User: Here are a thioredoxin from Methanotrichaceae and a 78-residue minibinder.

Target: MRSQDERAAFPEVVLTEFYTEACGFCREEAMILEELAEVFARKVEFRRIDAQVEGRLAEEQVVFNVPTLILERDGELVERFNGFVAGERLERAIRDALR

Starting design: QKKSKKKKLSYKELTKEEREILKQLEKYLKKEGNGKVSVKVVEDDKGEIIFEILDEKGNVIFALKRETVVRILKKLKQ

In silico complex, binder last:
Amino acid sequence: MRSQDERAAFPEVVLTEFYTEACGFCREEAMILEELAEVFARKVEFRRIDAQVEGRLAEEQVVFNVPTLILERDGELVERFNGFVAGERLERAIRDALR
Amino acid sequence: QKKSKKKKLSYKELTKEEREILKQLEKYLKKEGNGKVSVKVVEDDKGEIIFEILDEKGNVIFALKRETVVRILKKLKQ
């Protein structure tokens, strides 16, 4: 009974990067996200979505440019970053969202 | 007609409606972006109008069909 309810410990904070393969800053952002995933293991879900492949998802999030990062908590928008974002700025935003 | 080669459309080759779409897209990118990107309009070999987003070096980093840009711009007005 109680083990199934531990899905409630599922990460409530999600950071999504929309990228494309041709985007150089997106590759730099991906390296930063990899580091942050180590720092925030189990606490934050990191997603990377190819905006050219997942055009509908990108359209729904009003993605005209890449990278675009969307930070959510419990499915609600916390902060949106248009363009490349430095790791210290992302880390601060994530820590704030976790509170 | 050129395969995978897209014909760049100059501003004067755009329709009045396409010019308006381009202006709105450029305005949004300038307002929302922290990087410097530009927009190029091309016509592909099927006659479809594509809005290409370019980085500072001129590389196409993202491409959007005309109807997609129109739908997104409509969302922004609401």

How does the binder sit?

Advisor: The binder's L25, Y28, F62, L64, I72 and L73 gather around F64, an aromatic residue in a target loop. Its third strand makes backbone hydrogen bonds to target T20 and Q52, its E32 hydrogen-bonds to target N82, and its R71 forms a salt bridge with target E59. Every structure and binding outcome here comes from computation rather than experiment. Each step is compared with the working design, the best so far.

User: The first step is N34Y+L64F. Binder N34, in a loop, grazes target N82 and G83, while L64, on the third strand, touches target F64. What is the predicted consequence for engagement?

Advisor: Probably weaker engagement, so the starting design stays. Y34 hydrogen-bonds to target T68, R80 and N82, and the new phenylalanine still meets target F64, but binder V37 loses target N65. The larger rings may fit awkwardly despite the added bonds, though neither swap can be blamed alone.

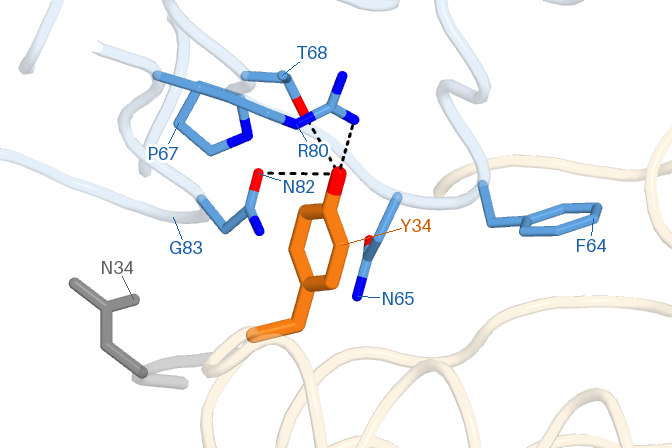
N34Y near target N65, T68, R80 and N82, with the old side chain gray, the new one orange and target residues blue. Each close-up shows one of several predicted models, with close polar atoms joined by dashes; only those that persist from model to model count as bonds in the text.

User: Binder F62, on the third strand, lies against target T20, A51, Q52, V63 and F64. Is binding diminished in the F62L variant?

Advisor: No, it is predicted to be enhanced, and F62L enters the working design. L62 meets target F64, N65 and V66, while binder L29 gains target N65 and K75 gains target V62, though a few other contacts lapse. Leucine is still hydrophobic but smaller and more flexible, which may let the binder settle better against this loop.

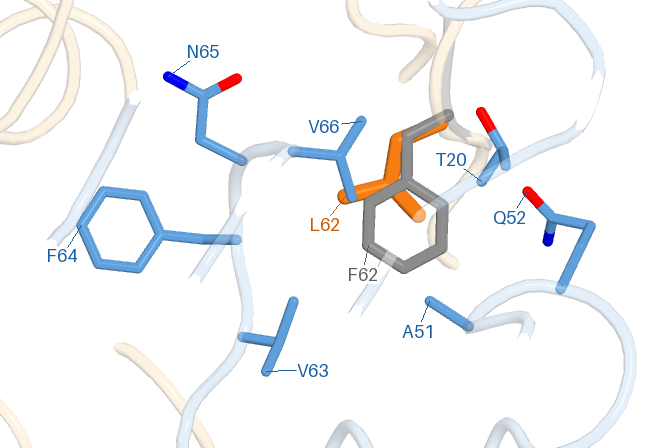
F62L among target T20, Q52 and V63 through V66.

User: Binder G35, in a loop, has no lasting target contact. Would G35N be worth keeping?

Advisor: Not especially; predicted binding barely changes, so glycine stays. N35 touches target F25 and hydrogen-bonds to the backbone of target V66 and F84. Those bonds may only repay the cost of shedding water and giving up glycine's flexibility.

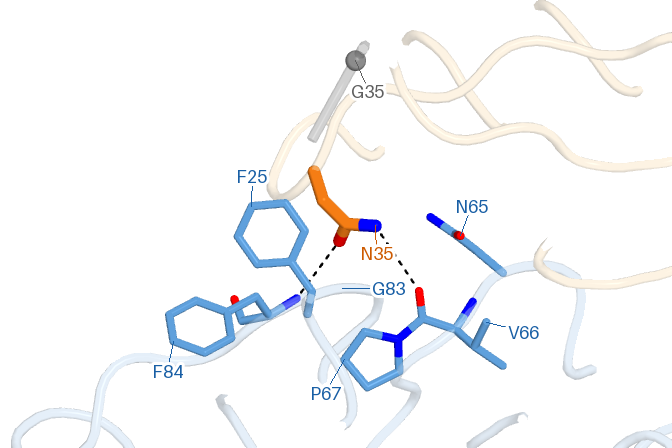
G35N near target F25, V66 and F84, with the old binder overlaid on the new pose.

User: Binder A63 bonds to target Q52 through its backbone, and L76, on the second helix, touches target V62 and F64. Does A63D+L76I make the association less stable?

Advisor: Yes, the modelled association is less stable, and the pair is dropped. D63 hydrogen-bonds to target Q52 and I76 keeps leucine's partners, but binder L29, T68 and K75 lose contacts. Aspartate tends to suit strands poorly, and isoleucine suits helices less than leucine, so either could contribute.

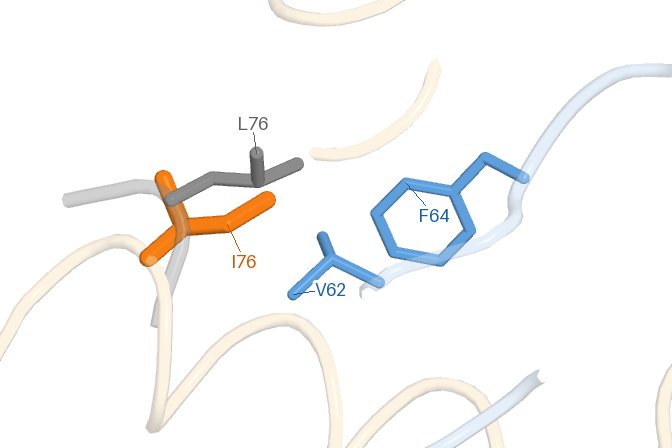
L76I beside target V62 and F64.

User: Binder I61, on the third strand, rests against target C23 and V66, its backbone bonded to target T20. What happens to binding with I61H?

Advisor: It is predicted to get much weaker, so isoleucine stays. H61 retains those contacts and adds a hydrogen bond to target N65. A polar ring is probably a poor substitute for a branched hydrocarbon against this nonpolar patch.

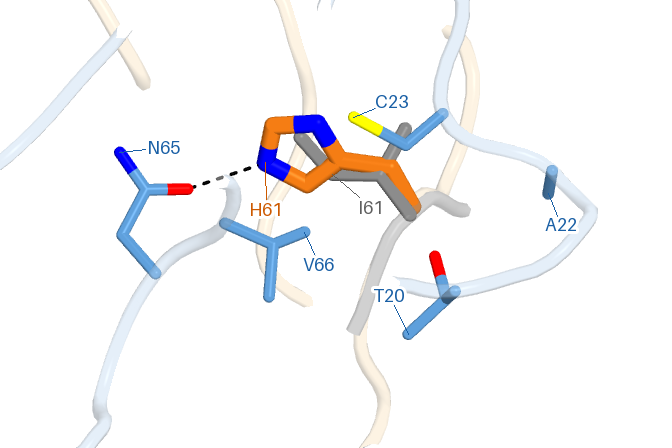
I61H beside target T20, C23, N65 and V66.

User: Binder N34 now brushes target F25, G83 and F84, and K75, on the second helix, touches target V62. Predict the consequence of N34V+K75L.

Advisor: Engagement is probably weaker, and neither swap is kept. V34 rests on target F84 and L75 on target V62. Both replace polar groups with hydrophobic ones, perhaps where water still reaches, but the contacts don't account for the decline.

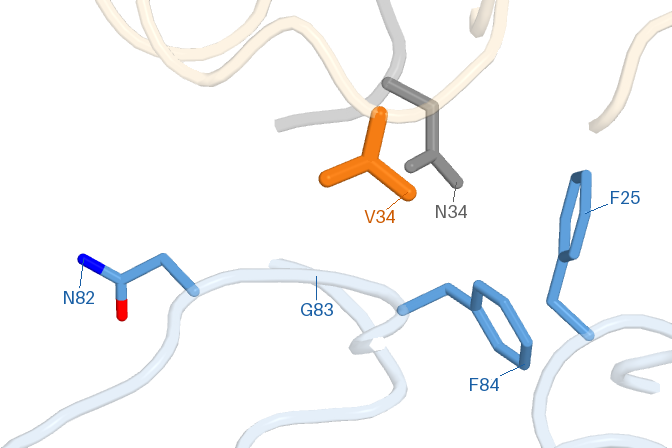
N34V near target F25, N82, G83 and F84.

User: Binder D55 sits in a loop with no persistent target contact. Is binding diminished in the D55N variant?

Advisor: Yes, predicted binding is greatly diminished, so aspartate stays. N55 has no regular partner either, while binder L29 and K75 lose theirs and I72 and L73 gain some. That hardly explains so large a drop. The negative charge may help hold the binder's own loop in shape.

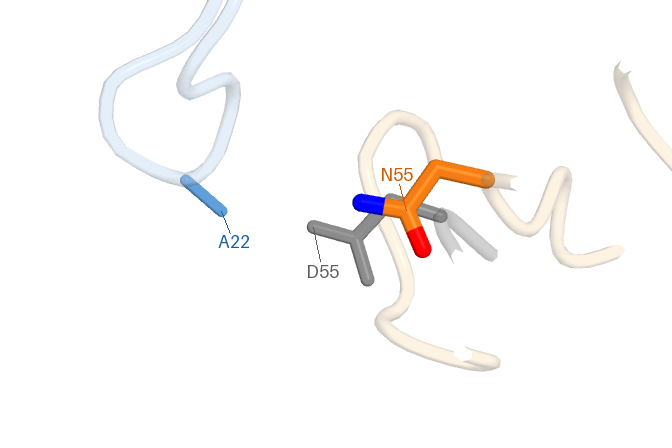
D55N with target A22.

User: Binder L25, on the first helix, touches target F64, and L64 now only skims target V63 and F64. Would L25M+L64M be worth adopting?

Advisor: No, computed binding declines, and both leucines remain. Each methionine reaches target F64, as binder L73 now does. Flexible, unbranched chains may cradle the ring less firmly, although the separate effects of the swaps are unknown.

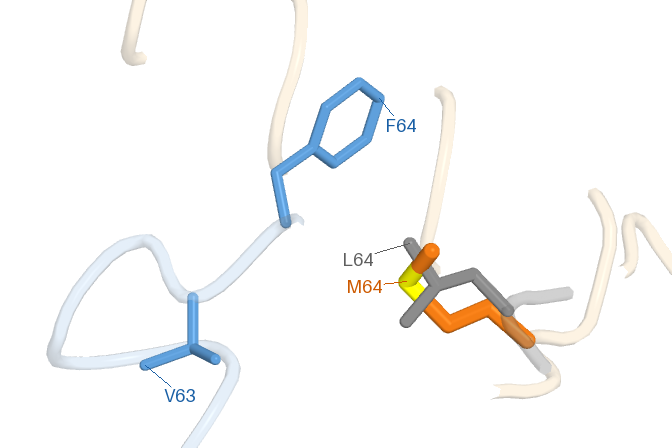
L64M beside target V63 and F64.

User: Binder N59, in a loop, grazes target A22, and L62 meets target F64, N65 and V66. Does N59I+L62V make the association less stable?

Advisor: Yes, far less stable in the prediction, so the pair is set aside. I59 and V62 keep the same target partners, but binder L29 loses target F64 and N65, and K75 loses target V62. Valine may be too short to seat the interface, or isoleucine may strain the loop.

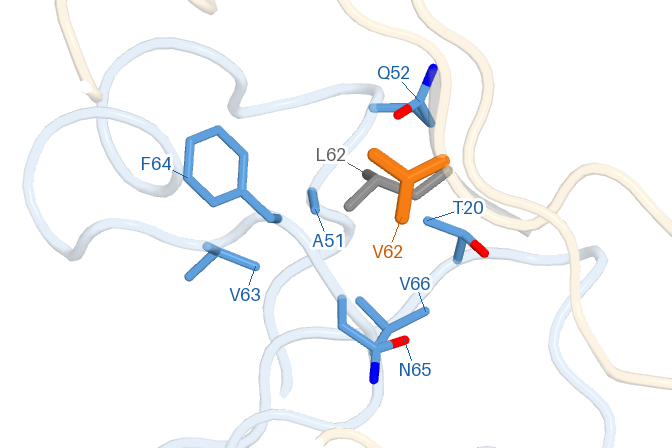
L62V among target Q52 and V63 through V66.

User: Binder E32, on the first helix, touches target F64 and N82 and hydrogen-bonds to the latter. What happens with E32I?

Advisor: Predicted binding gets weaker, so glutamate stays. I32 still touches target N82 but loses the hydrogen bond and the contact with target F64. A purely hydrophobic side chain is likely a poor neighbour for that polar amide.

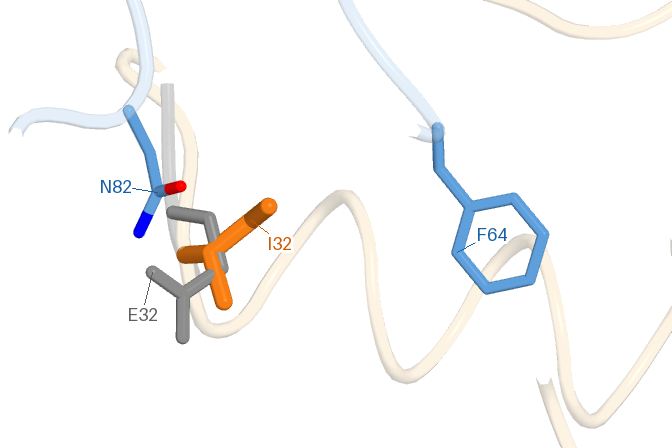
E32I beside target F64 and N82.

User: On the binder's second helix, R71 forms the salt bridge with target E59 and K75 touches target V62. What would R71W+K75R do to engagement?

Advisor: It probably weakens greatly, and both swaps are discarded. W71 lies against target E59 and E60 with no salt bridge, while R75 still touches target V62. Putting an uncharged ring beside acidic residues is the likelier cause, though it isn't tested alone.

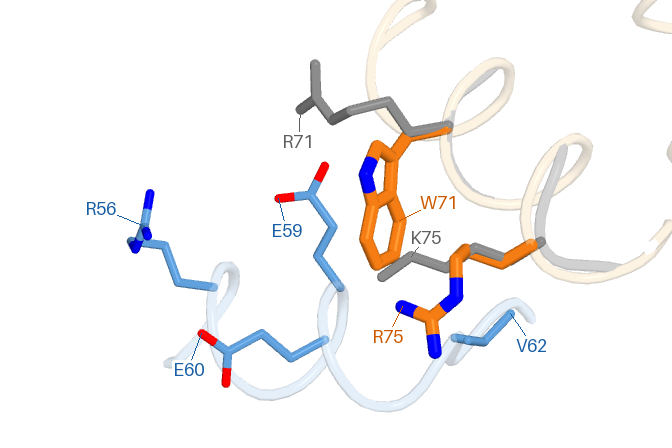
R71W+K75R near target E59, E60 and V62.

User: Binder Q1, at the chain's start, makes no regular target contact, and N34 brushes target F25, G83 and F84. Is binding diminished in Q1N+N34T?

Advisor: No, it is predicted to be about the same, and the working design stands. N1 stays clear of the target and T34 only grazes target N82. Both swaps preserve polarity at peripheral positions, which may be why so little changes.

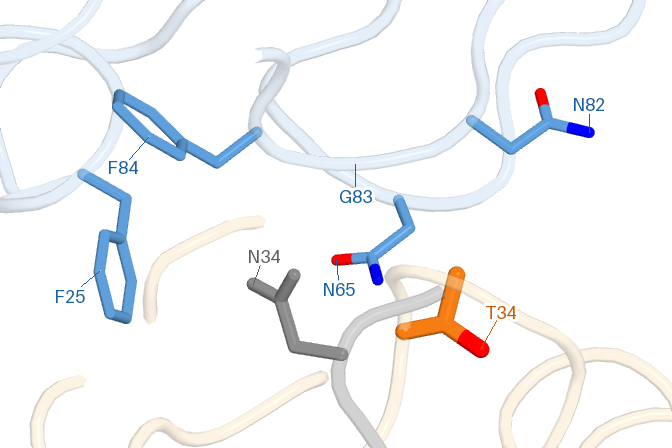
N34T near target F25, N82, G83 and F84.

User: Binder Y28, on the first helix, touches target F64, and L76 touches target V62 and F64. Would Y28E+L76V be worth keeping?

Advisor: Not especially; modelled binding hardly moves, so it isn't adopted. E28 still reaches target F64, V76 only skims leucine's partners, and binder I72 gains target E59. These positions seem tolerant, perhaps because other binder residues also cover the ring.

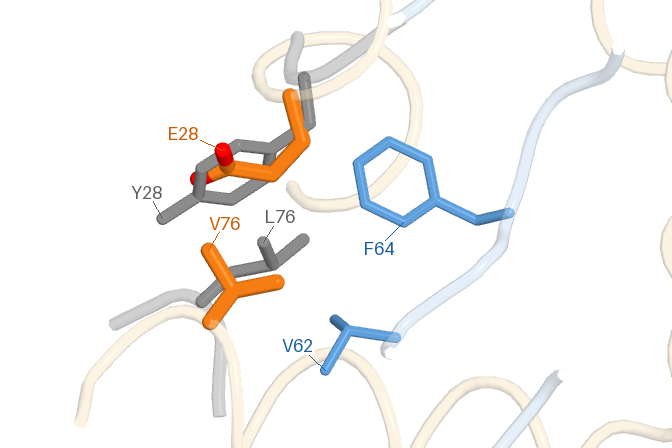
Y28E+L76V around target V62 and F64.

User: Binder N34 has those same light contacts, and I72, on the second helix, touches only target F64. Does N34T+I72M make the association less stable?

Advisor: No, the predicted association becomes more stable, and both swaps join the working design. T34 rests against target N82, M72 spans target E59, V62, V63 and F64, and binder L73 gains target F64. Binder L29 and L62 lose target N65. Since N34T changes little alongside Q1N, methionine's longer reach is the likelier benefit, though I72M is never tried alone.

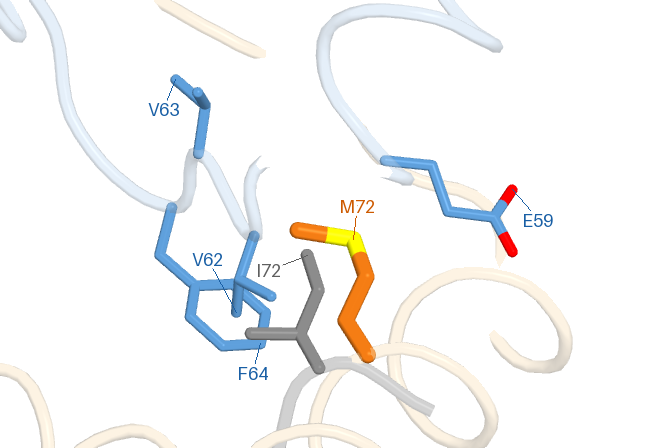
I72M beside target E59, V62, V63 and F64.

User: Binder L62 now touches just target F64. What happens to binding if we go with L62K?

Advisor: It is expected to get much weaker, so leucine stays. K62 meets target V63 instead, binder L29 loses target F64, and binder A63 loses its backbone bond to target Q52. A charge with no partner in this hydrophobic cluster probably unsettles its neighbours too.

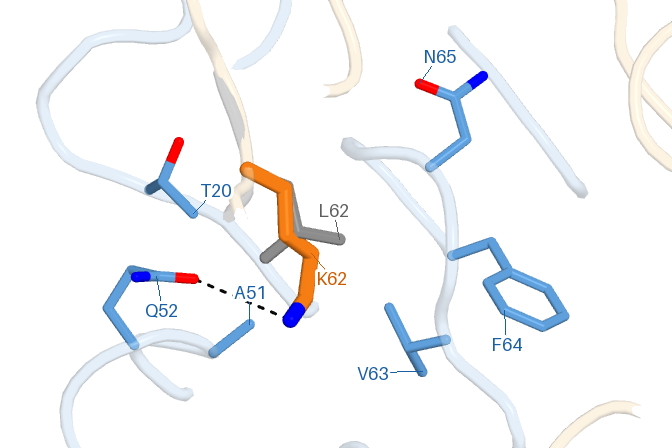
L62K among target Q52, V63, F64 and N65.

User: With binder L62 against target F64 and K75 against target V62, predict the consequence of L62N+K75G.

Advisor: Probably weaker engagement, so the pair is left out. N62 hydrogen-bonds to target Q52 and the backbone of target V63 and F64, but G75 loses contact and binder L29 leaves target F64. The bonds may not make up for lost hydrophobic packing, and glycine may also loosen the helix.

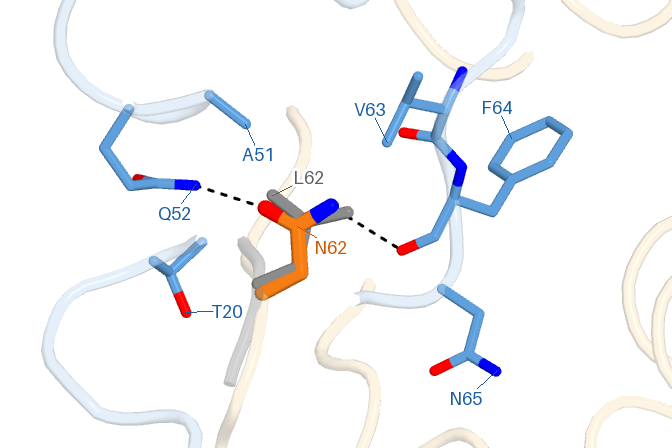
L62N among target Q52, V63, F64 and N65.

User: Binder G33, in a loop, has no lasting target contact, and L64 touches target F64. Is binding diminished in G33S+L64I?

Advisor: No, predicted binding is enhanced, and both swaps are carried forward. S33 hydrogen-bonds to target N65, and I64 keeps the contact with target F64. Binder T34 gains a bond to the backbone of target F84 and L62 regains target N65, while E32 lets go of target N82. Serine may anchor the loop and isoleucine may steady the strand, but their shares can't be separated.

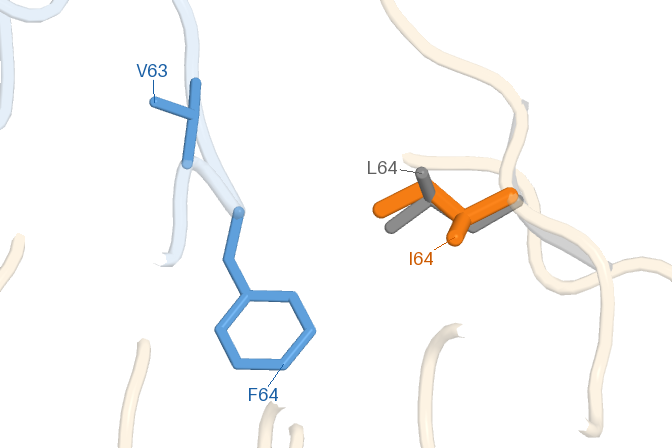
L64I beside target V63 and F64.

User: Binder Y11, in a loop, has no regular target partner, and T68, on the second helix, touches target E59. Would Y11F+T68S be worth keeping?

Advisor: Not especially; computed binding is roughly unchanged, so neither is kept. F11 stays off the target and S68 hydrogen-bonds to target E59. Binder L62 gains target V66 while V37 loses target N65, and these small shifts may simply offset one another.

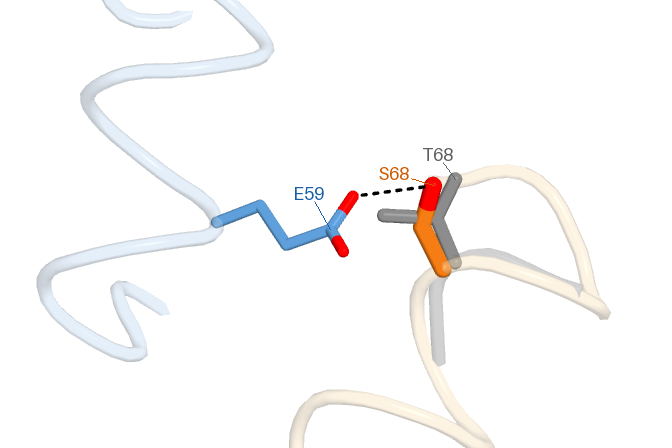
T68S beside target E59.

User: Which design comes out best overall?

Advisor: The one carrying G33S+N34T+F62L+L64I+I72M. It is predicted to bind far better than the start, with a confidently modelled interface.

Final design: QKKSKKKKLSYKELTKEEREILKQLEKYLKKESTGKVSVKVVEDDKGEIIFEILDEKGNVILAIKRETVVRMLKKLKQ

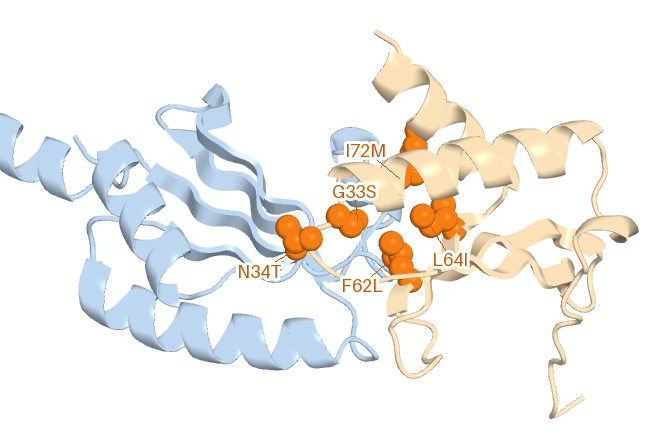
The whole final complex, with the target pale blue, the binder pale orange and side chains that differ from the start as orange spheres.

User: What does this target want from a binder?

Advisor: The predictions favor a mostly aliphatic cradle around target F64, formed by binder L25, Y28, L29, L62, I64, V69, M72, L73 and L76. Leucine does best of the residues tried at binder 62, while isoleucine at 64 and a long, flexible methionine at 72 each come with improved pairs. Binder 28 and 76 look more forgiving.

Around that core, they favor hydrophobic I61 against target C23 and V66, backbone bonds from the third strand to target T20 and Q52, and a positive charge at binder 71 facing target E59. Small polar residues at binder 33 and 34 suit target N65 and the backbone of target N82 and F84. Binder D55 is worth preserving despite having no steady contact.

The predictions argue against polar or charged side chains at binder 61 and 62 and isoleucine at 32. Less certainly, since those swaps come in pairs, they disfavor aromatic rings at binder 34, 64 and 71. An added hydrogen bond is no reason by itself to keep a swap, especially when it costs hydrophobic fit.